Biochemist: The target is dCTP deaminase dUTPase, with this sequence: MILTGDAIYKRLGNSIIIDPFDFNKLNPNSYNLTLNNKLLVYNKQKLDMKINNDYHIVEIPEEGLLLEPGRIYLGRTNEYTETQNLVPMLEGRSSHGRLGLFVHVSAGFGDIGFRGYWTLELSCVQPIVIYPNIDICQIYYHTIIGEVLTKYQGKYQDSQDVITSQIYQELFSK
The starting binder is a small helical protein, with this sequence: QEFNPKFFARQMSRFLKRQGPDSGVDAEEFGKLLVKLLENGKSEEEIEKALRKFFKEQGGSEELFEEFMQYYRQIRENQ

Modelled complex:
Amino acid sequence: MILTGDAIYKRLGNSIIIDPFDFNKLNPNSYNLTLNNKLLVYNKQKLDMKINNDYHIVEIPEEGLLLEPGRIYLGRTNEYTETQNLVPMLEGRSSHGRLGLFVHVSAGFGDIGFRGYWTLELSCVQPIVIYPNIDICQIYYHTIIGEVLTKYQGKYQDSQDVITSQIYQELFSK
Amino acid sequence: QEFNPKFFARQMSRFLKRQGPDSGVDAEEFGKLLVKLLENGKSEEEIEKALRKFFKEQGGSEELFEEFMQYYRQIRENQ
Repeated sequence: MILTGDAIYKRLGNSIIIDPFDFNKLNPNSYNLTLNNKLLVYNKQKLDMKINNDYHIVEIPEEGLLLEPGRIYLGRTNEYTETQNLVPMLEGRSSHGRLGLFVHVSAGFGDIGFRGYWTLELSCVQPIVIYPNIDICQIYYHTIIGEVLTKYQGKYQDSQDVITSQIYQELFSK
Repeated sequence: QEFNPKFFARQMSRFLKRQGPDSGVDAEEFGKLLVKLLENGKSEEEIEKALRKFFKEQGGSEELFEEFMQYYRQIRENQ
């Protein structure tokens, strides 16, 4: 079952954290999350799963930043989120998809106990200008049935900022 | 369903963490104080008075405290 916007609101500070919270961001069954102005961009076009690929920070200015196809841009939400006994889910917005801007969230099916800022994987099919603090995606919550035997404690837990891919840790460590 | 003072205090502490170190107010100590007040069943008036005193003792501005209390009341009224 999916929580309504009213159910999300009534659970703030009890089983749902969304910070900062803006009542105008509530939808009938979700909450809009916004894009932070920092993006991480890998330094090289060719990426290697076996190394920690170097990156740099690009800030999105208020007048906009041109994104180019053929690159991945790692952004994050402005909002910190946390849940208790709910499964958070992220979904892109159709308005962005219709401009060829794709927002993927690798942890879009969030594990129970995940807390932090969400890393957003941005790509585009043609050059597009984006802006900071736009409504970039939405979060919604599923209720659960049964007991949770193992809570999320993976490499992205307690994310304070954008986190690059950590796959090299799996390929070289346990 | 059941009010969760620790979870609520964690959300309120996020407000202070967003302000950064220049706020003057220690978010972790604030959270501990707020949990204590809530678990001891203090009235909303008692809580506001205690938190105002804490902000002032820490060197937090009155403007920051009023902004915090607006956020607090918004979230608190849904409990």
Every structure and binding effect we discuss is computed, not measured, and any of them could be mistaken.

Biochemist: Start in the loop at the binder's N-terminus. F3 only grazes the target's N14. Next to it, N4 makes a backbone hydrogen bond to N14 and another hydrogen bond to the target's Q84. Is the pair F to S at position 3 and N to H at position 4 a gain-of-affinity substitution?

Structural biologist: No, predicted affinity is about the same, so the working design stays as it is. S3 has no lasting contact with the target, and H4 only brushes G13 and N14, without either of N4's hydrogen bonds. Contacts at this end of the chain may simply count for little, though two small effects could also be cancelling out.

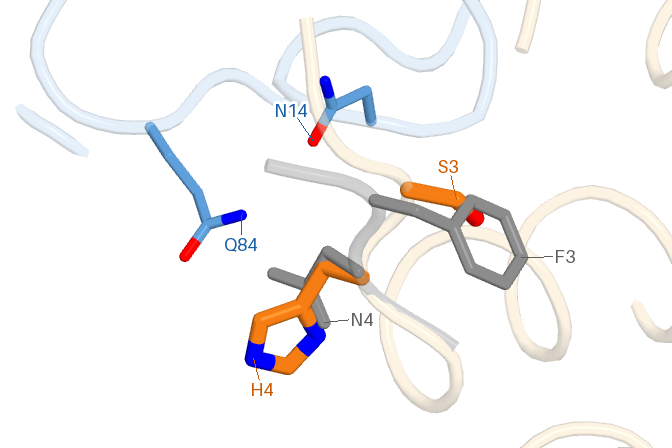
Close-up of F3S and N4H with the target's N14 and Q84; the old side chains are gray, the new ones orange and the target's residues blue. Throughout, dashed lines are the polar contacts of just the one model drawn; only those that persist from model to model count as bonds in the text.

Biochemist: Now helix 1. F7 lies across a broad patch of the target: G13, N14, S15, I16, I17, E82, T83 and Q84. R10 forms a salt bridge with the target's E82. Over in helix 4, N78 packs against the target's Y9 and hydrogen-bonds to it, including to its backbone. Tighter or looser binding after F to M at position 7, R to G at position 10 and N to D at position 78?

Structural biologist: Looser, and by a large margin in the prediction. The working design is kept. The model no longer settles on a placement it trusts, so there are no new contacts to read. One likely factor is that glycine has no side chain to answer the negative charge of E82, but the three mutations came together and can't be ranked.

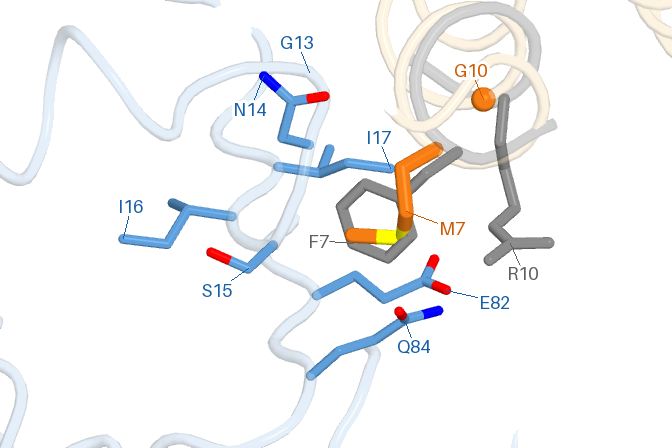
Close-up of F7M and R10G with the target's G13, N14, S15, I16, I17, E82 and Q84.

Biochemist: Next, Q to E at position 1, F to W at position 15 and Q to K at position 74. Q1, in the N-terminal loop, lightly touches the target's N14, and F15, in helix 1, lightly touches D19. Q74, in helix 4, packs against F21. Is this binder a worse binder with all three than the working design is?

Structural biologist: Yes, it is predicted to bind worse, so it isn't carried forward. Yet there are gains: E1 forms a salt bridge with the target's R11 and a hydrogen bond to S15, and the binder's R14 picks up a salt bridge with D19. Against that, Y71 loses its hydrogen bond to D19, F7 no longer packs on G13, and K74 shifts from F21 to the target's F23. W15 touches D19 as lightly as before. A charged lysine may be a poor partner for this greasy, aromatic surface, but the variant doesn't isolate it.

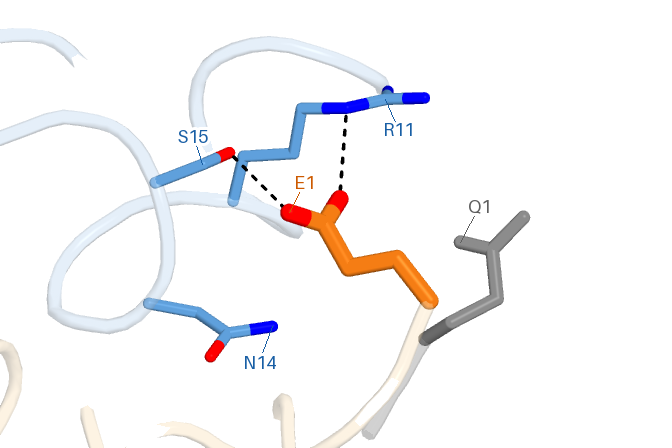
Close-up of Q1E with the target's R11, N14 and S15.

Biochemist: Back to F7 and its broad patch, this time with F to I at position 7. Two helix 4 mutations come with it: E to W at position 77, where E77 barely reaches the target's Y9, and N to E at position 78, where N78 packs on and hydrogen-bonds to that same tyrosine. Is this a gain-of-affinity combination?

Structural biologist: No, the model expects a large loss of affinity, and the working design is unchanged. Again there is no reliable pose, so what the new side chains touch is unknown. Isoleucine is greasy but has no aromatic ring, which may leave F7's patch less well covered. The mutations at 77 and 78 may share the blame.

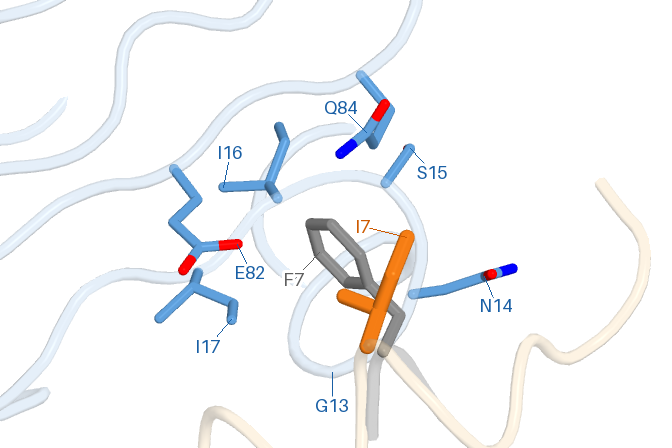
Close-up of F7I with the target's G13, N14, S15, I16, I17, E82 and Q84.

Biochemist: Further along helix 1, Q11 packs on the target's G13 and I17 and hydrogen-bonds to the backbone of G13 and I18. R14 packs on D19 and Y80 and hydrogen-bonds to Y117. Tighter or looser binding after Q to E at position 11 and R to L at position 14?

Structural biologist: Looser, again by a wide predicted margin, so we stay with the working design. The predicted complex is too uncertain to give contacts for E11 or L14. Leucine has neither a positive charge to set beside D19 nor any means of hydrogen-bonding to Y117, which is a plausible part of the loss. How much E11 adds is unclear.

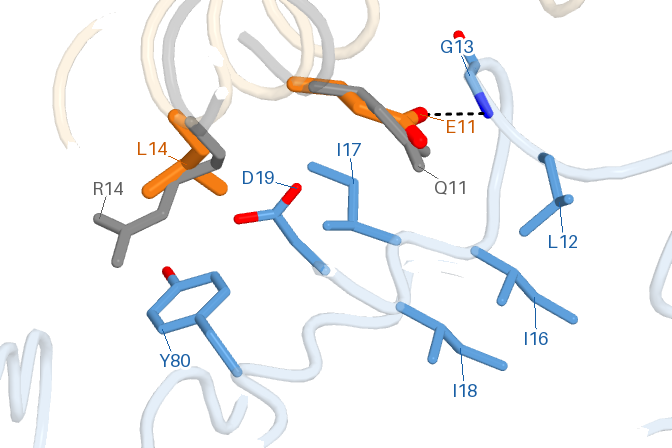
Close-up of Q11E and R14L with the target's L12, G13, I16, I17, I18, D19 and Y80.

Biochemist: R18 sits lower on helix 1, packed on the target's D19 and P20, with a salt bridge to D19. In helix 4, I75 packs on L12, and N78 holds Y9 as before. With R to N at position 18, I to L at position 75 and N to S at position 78, is the binder worse than the working design?

Structural biologist: Yes, it is predicted to bind far worse, and the mutations are dropped. No dependable pose comes out. Asparagine is shorter than arginine and uncharged, so the salt bridge with D19 can't survive, and that probably hurts. The changes at 75 and 78 remain possible contributors.

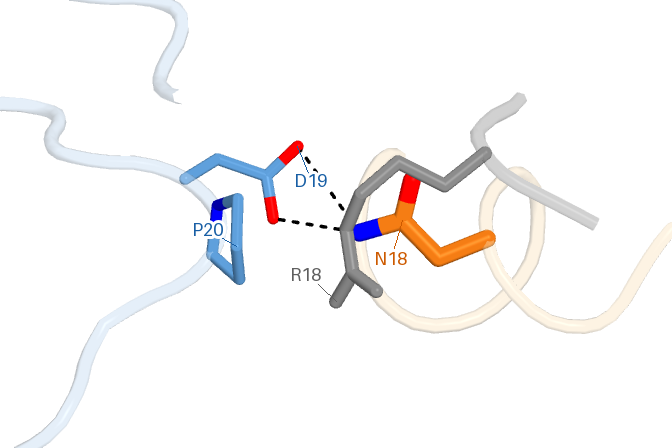
Close-up of R18N with the target's D19 and P20.

Biochemist: F8, in helix 1, packs on the target's G13, and its backbone hydrogen-bonds to the backbone of G13. Y71, in helix 4, hydrogen-bonds to D19. Is F to Q at position 8 with Y to K at position 71 a gain-of-affinity substitution?

Structural biologist: No, it sharply reduces the predicted affinity, and the working design stands. The model can't place this variant with confidence. The backbone bond at position 8 doesn't depend on the side chain's identity, so the likelier cost there is trading a large greasy ring for a polar glutamine. K71 can't be ruled out as a cause.

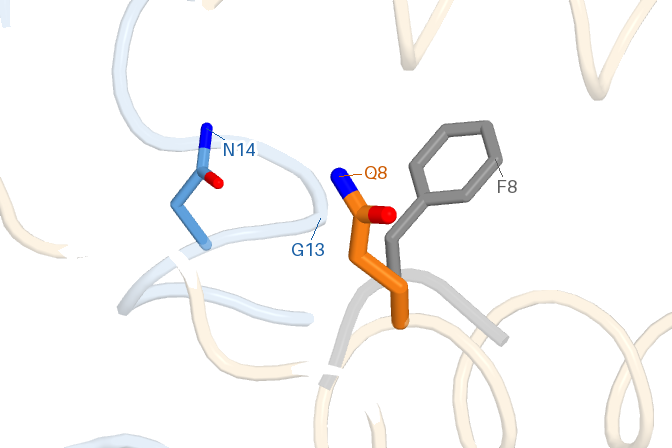
Close-up of F8Q with the target's G13 and N14.

Biochemist: Three contact positions at once: F to T at position 7, Q to V at position 11 and I to Y at position 75. The old residues are the F7 that covers the broad patch, the Q11 that bonds to the backbone of G13 and I18, and the I75 that packs on L12. Tighter or looser?

Structural biologist: Looser, with a large predicted drop, so nothing is carried forward. The pose is too doubtful to say where the new side chains go. Threonine is much smaller than phenylalanine and has no ring, so it probably can't fill the same space. V11 and Y75 may also matter, and this variant can't separate them.

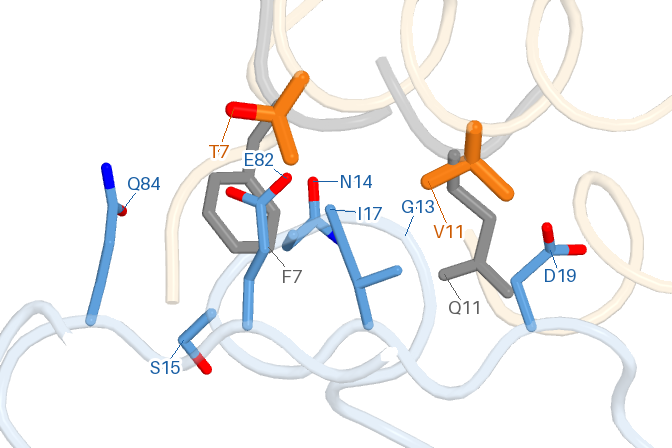
Close-up of F7T and Q11V with the target's G13, N14, S15, I17, D19, E82 and Q84.

Biochemist: Position 11 again, now Q to N, together with Q to M at position 74. Q11 has its packing on G13 and I17 and its backbone hydrogen bonds; Q74 packs on F21. Is this binder a worse binder than the working design?

Structural biologist: No, it is predicted to bind better, and it becomes the working design. N11 still packs on the target's G13 and I17 but gives up Q11's hydrogen bonds, and M74 still packs on F21. The binder's E2 also loses its backbone hydrogen bond to N14. So the gain comes despite fewer polar contacts. Methionine, being less polar than glutamine, may simply suit F21 better.

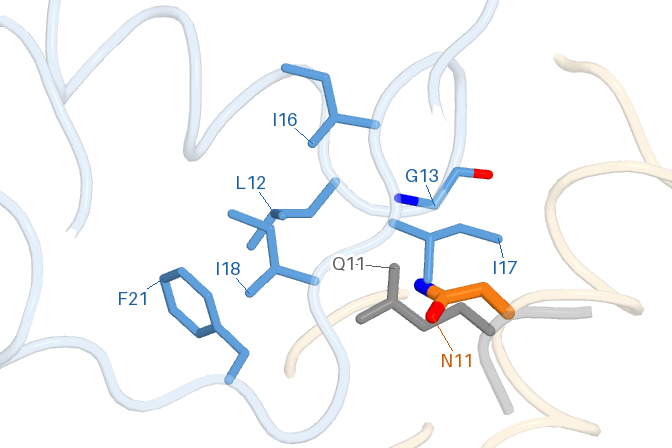
Close-up of Q11N with the target's L12, G13, I16, I17, I18 and F21.

Biochemist: Then a bigger aromatic on the broad patch: F to W at position 7, with R to Y at position 14, where R14 packs on D19 and Y80 and hydrogen-bonds to Y117. Is that a gain-of-affinity substitution?

Structural biologist: No, affinity is predicted to fall steeply, and the working design is retained. There is no trustworthy pose to inspect. Tryptophan keeps an aromatic ring but is bulkier, so it may not fit where phenylalanine does. Losing the arginine at position 14 could be just as important.

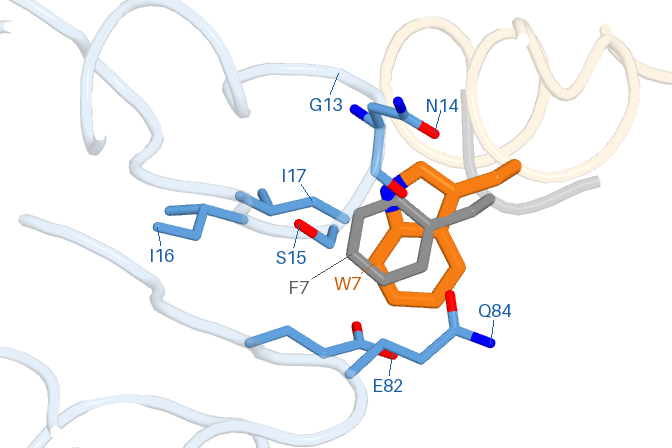
Close-up of F7W with the target's G13, N14, S15, I16, I17, E82 and Q84.

Biochemist: Next, K to I at position 17, Y to L at position 71 and I to L at position 75. K17, in helix 1, has no lasting contact with the target. Y71 hydrogen-bonds to D19, and I75 packs on L12. Tighter or looser?

Structural biologist: Tighter, by prediction, and these three mutations join the working design. L75 packs on the target's L12 and now G13 as well. N11 gains a hydrogen bond to the backbone of G13, and M74 reaches Y9. I17 and L71 have no lasting contact, so the hydrogen bond from Y71 to D19 looks dispensable here. The wider greasy contact in helix 4 may explain the gain, but credit can't be divided among the three.

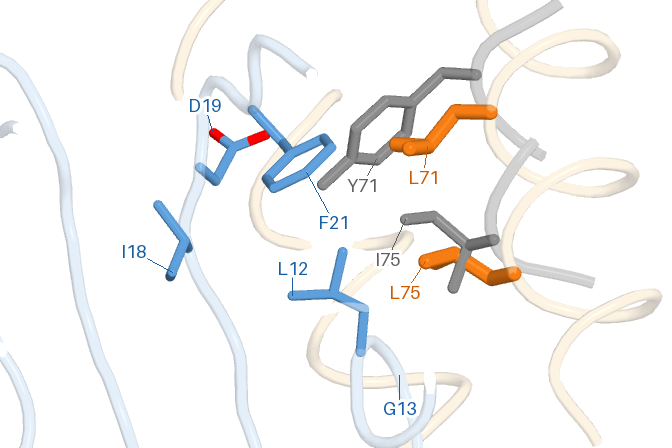
Close-up of Y71L and I75L with the target's L12, G13, I18, D19 and F21.

Biochemist: Now two residues with no lasting contact with the target: M to L at position 12 in helix 1, and F to M at position 30 in helix 2. Is the binder worse with them than the working design is?

Structural biologist: No, it is predicted to bind better, and both mutations are kept. Neither L12 nor M30 of the binder touches the target. The one new contact is M74 packing on the target's own L12. That hardly explains the result; a subtle change in how the binder's helices pack together is possible, but the contacts don't show it.

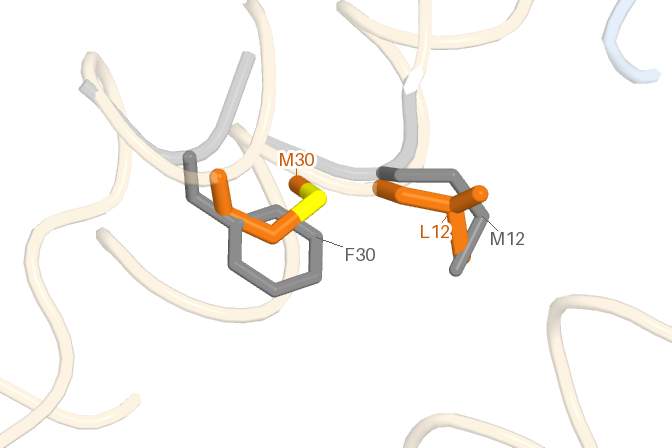
Close-up of M12L and F30M, with no target residue near enough to be drawn.

Biochemist: Two arginines of helix 1 together: R to Y at position 10 and R to I at position 14. R10 packs on the target's I17 and E82 and forms a salt bridge with E82. R14 still packs on D19 and Y80 and hydrogen-bonds to Y117. Is this a gain-of-affinity combination?

Structural biologist: No, a large loss of affinity is predicted, and the working design doesn't change. The model offers no firm pose. Both replacements remove a positive charge from a surface that presents E82 and D19, which is a reasonable explanation, though it doesn't say which arginine matters more.

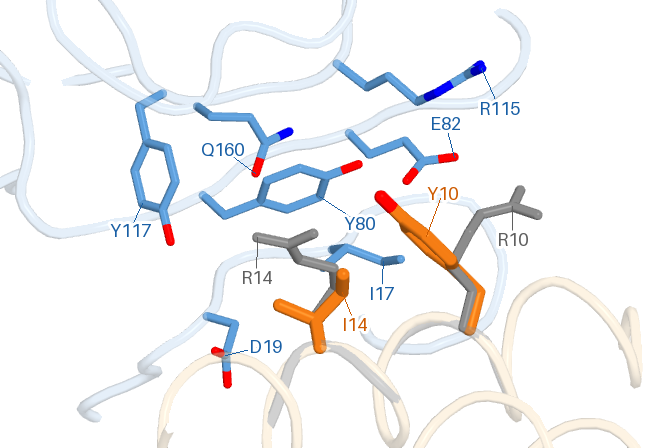
Close-up of R10Y and R14I, with the variant laid onto the earlier design's pose, beside the target's I17, D19, Y80, E82, R115, Y117 and Q160.

Biochemist: In helix 4, consider L to M at position 75 and N to Q at position 78. L75 packs on L12 and G13. N78 packs on Y9 and K10 and hydrogen-bonds to the backbone of Y9. Tighter or looser?

Structural biologist: Looser, and the predicted loss is large, so the working design is kept. This time the contacts can be read, and they look deceptively similar: M75 still packs on L12 and G13, and Q78 still packs on Y9 and K10. What disappears is the hydrogen bond to the backbone of Y9. Glutamine has the same amide group on a longer chain, which may not suit this spot, but one lost bond seems too little to explain so large a drop.

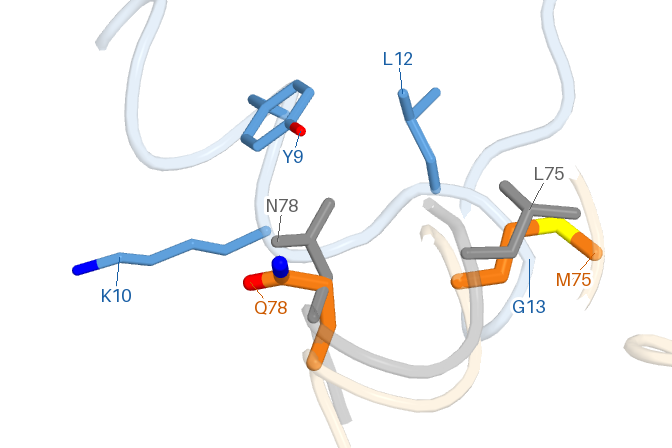
Close-up of L75M and N78Q with the target's Y9, K10, L12 and G13.

Biochemist: Last, both ends of the chain: F to Y at position 3, N to L at position 78 and Q to H at position 79. F3 grazes N14, Q79 grazes L12, G13 and N14, and N78 has its packing and its hydrogen bond to Y9. Is this binder worse than the working design?

Structural biologist: Yes, it is predicted to bind far worse, and it goes no further. No confident arrangement emerges. Leucine's side chain can't hydrogen-bond to the backbone of Y9, which makes position 78 a natural suspect, but Y3 and H79 aren't cleared.

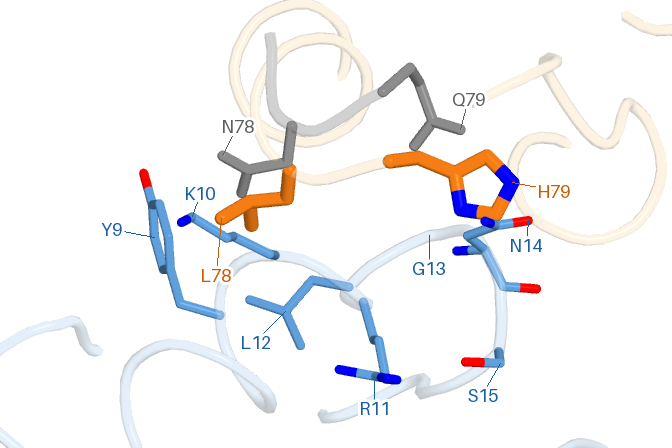
Close-up of N78L and Q79H, with the variant laid onto the earlier design's pose, beside the target's Y9, K10, R11, L12, G13, N14 and S15.

Biochemist: So which design comes out on top?

Structural biologist: The one carrying Q11N, Q74M, K17I, Y71L, I75L, M12L and F30M. It is predicted to bind far better than the start, with a confident interface. Its sequence is: QEFNPKFFARNLSRFLIRQGPDSGVDAEEMGKLLVKLLENGKSEEEIEKALRKFFKEQGGSEELFEEFMQLYRMLRENQ

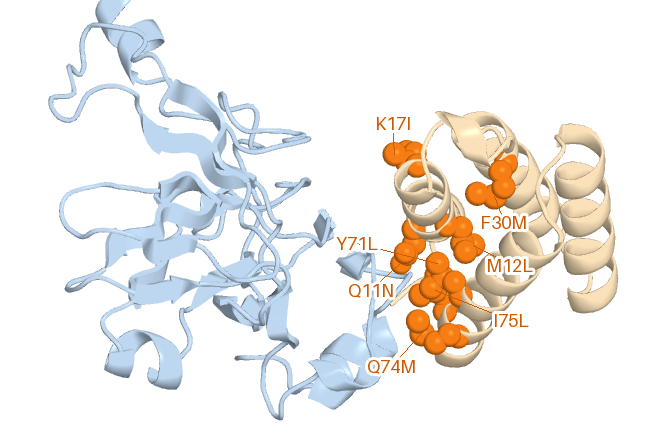
The whole final complex, with the target in pale blue, the binder in pale orange and the side chains that differ from the start as orange spheres.

Biochemist: What does this target want from a binder?

Structural biologist: The predictions favor a helix 1 that combines aromatic and positively charged residues. At position 7 they favor phenylalanine over the target's G13 to I17 and E82 to Q84: every variant with methionine, isoleucine, threonine or tryptophan there fares far worse, though always with other mutations alongside. Phenylalanine at position 8 also looks worth keeping, on the evidence of one paired variant.

Arginines are favored at 10, 14 and 18, facing E82, D19 and their neighbors. Every variant that removes one does badly, but none tests an arginine alone. At position 11, asparagine belongs to a winning pair, while glutamate and valine appear only in failures.

Biochemist: And helix 4?

Structural biologist: There the predictions favor greasy side chains at 74 and 75, with methionine and leucine near Y9 and L12. Leucine at 75 also appears in one failed variant, so it is no guarantee. Asparagine at 78 is best left alone: aspartate, glutamate, serine, glutamine and leucine all come with large losses, again never in isolation. The hydrogen bond from Y71 to D19 seems expendable, since leucine there is part of an improvement.

The things to avoid are stripping charge from the arginines, resizing F7 and swapping N78 even for a close relative. An added contact is no promise either, as the salt bridge from E1 shows. And residues away from the target deserve attention: the changes at 12 and 30 come with a predicted gain that the contacts don't explain.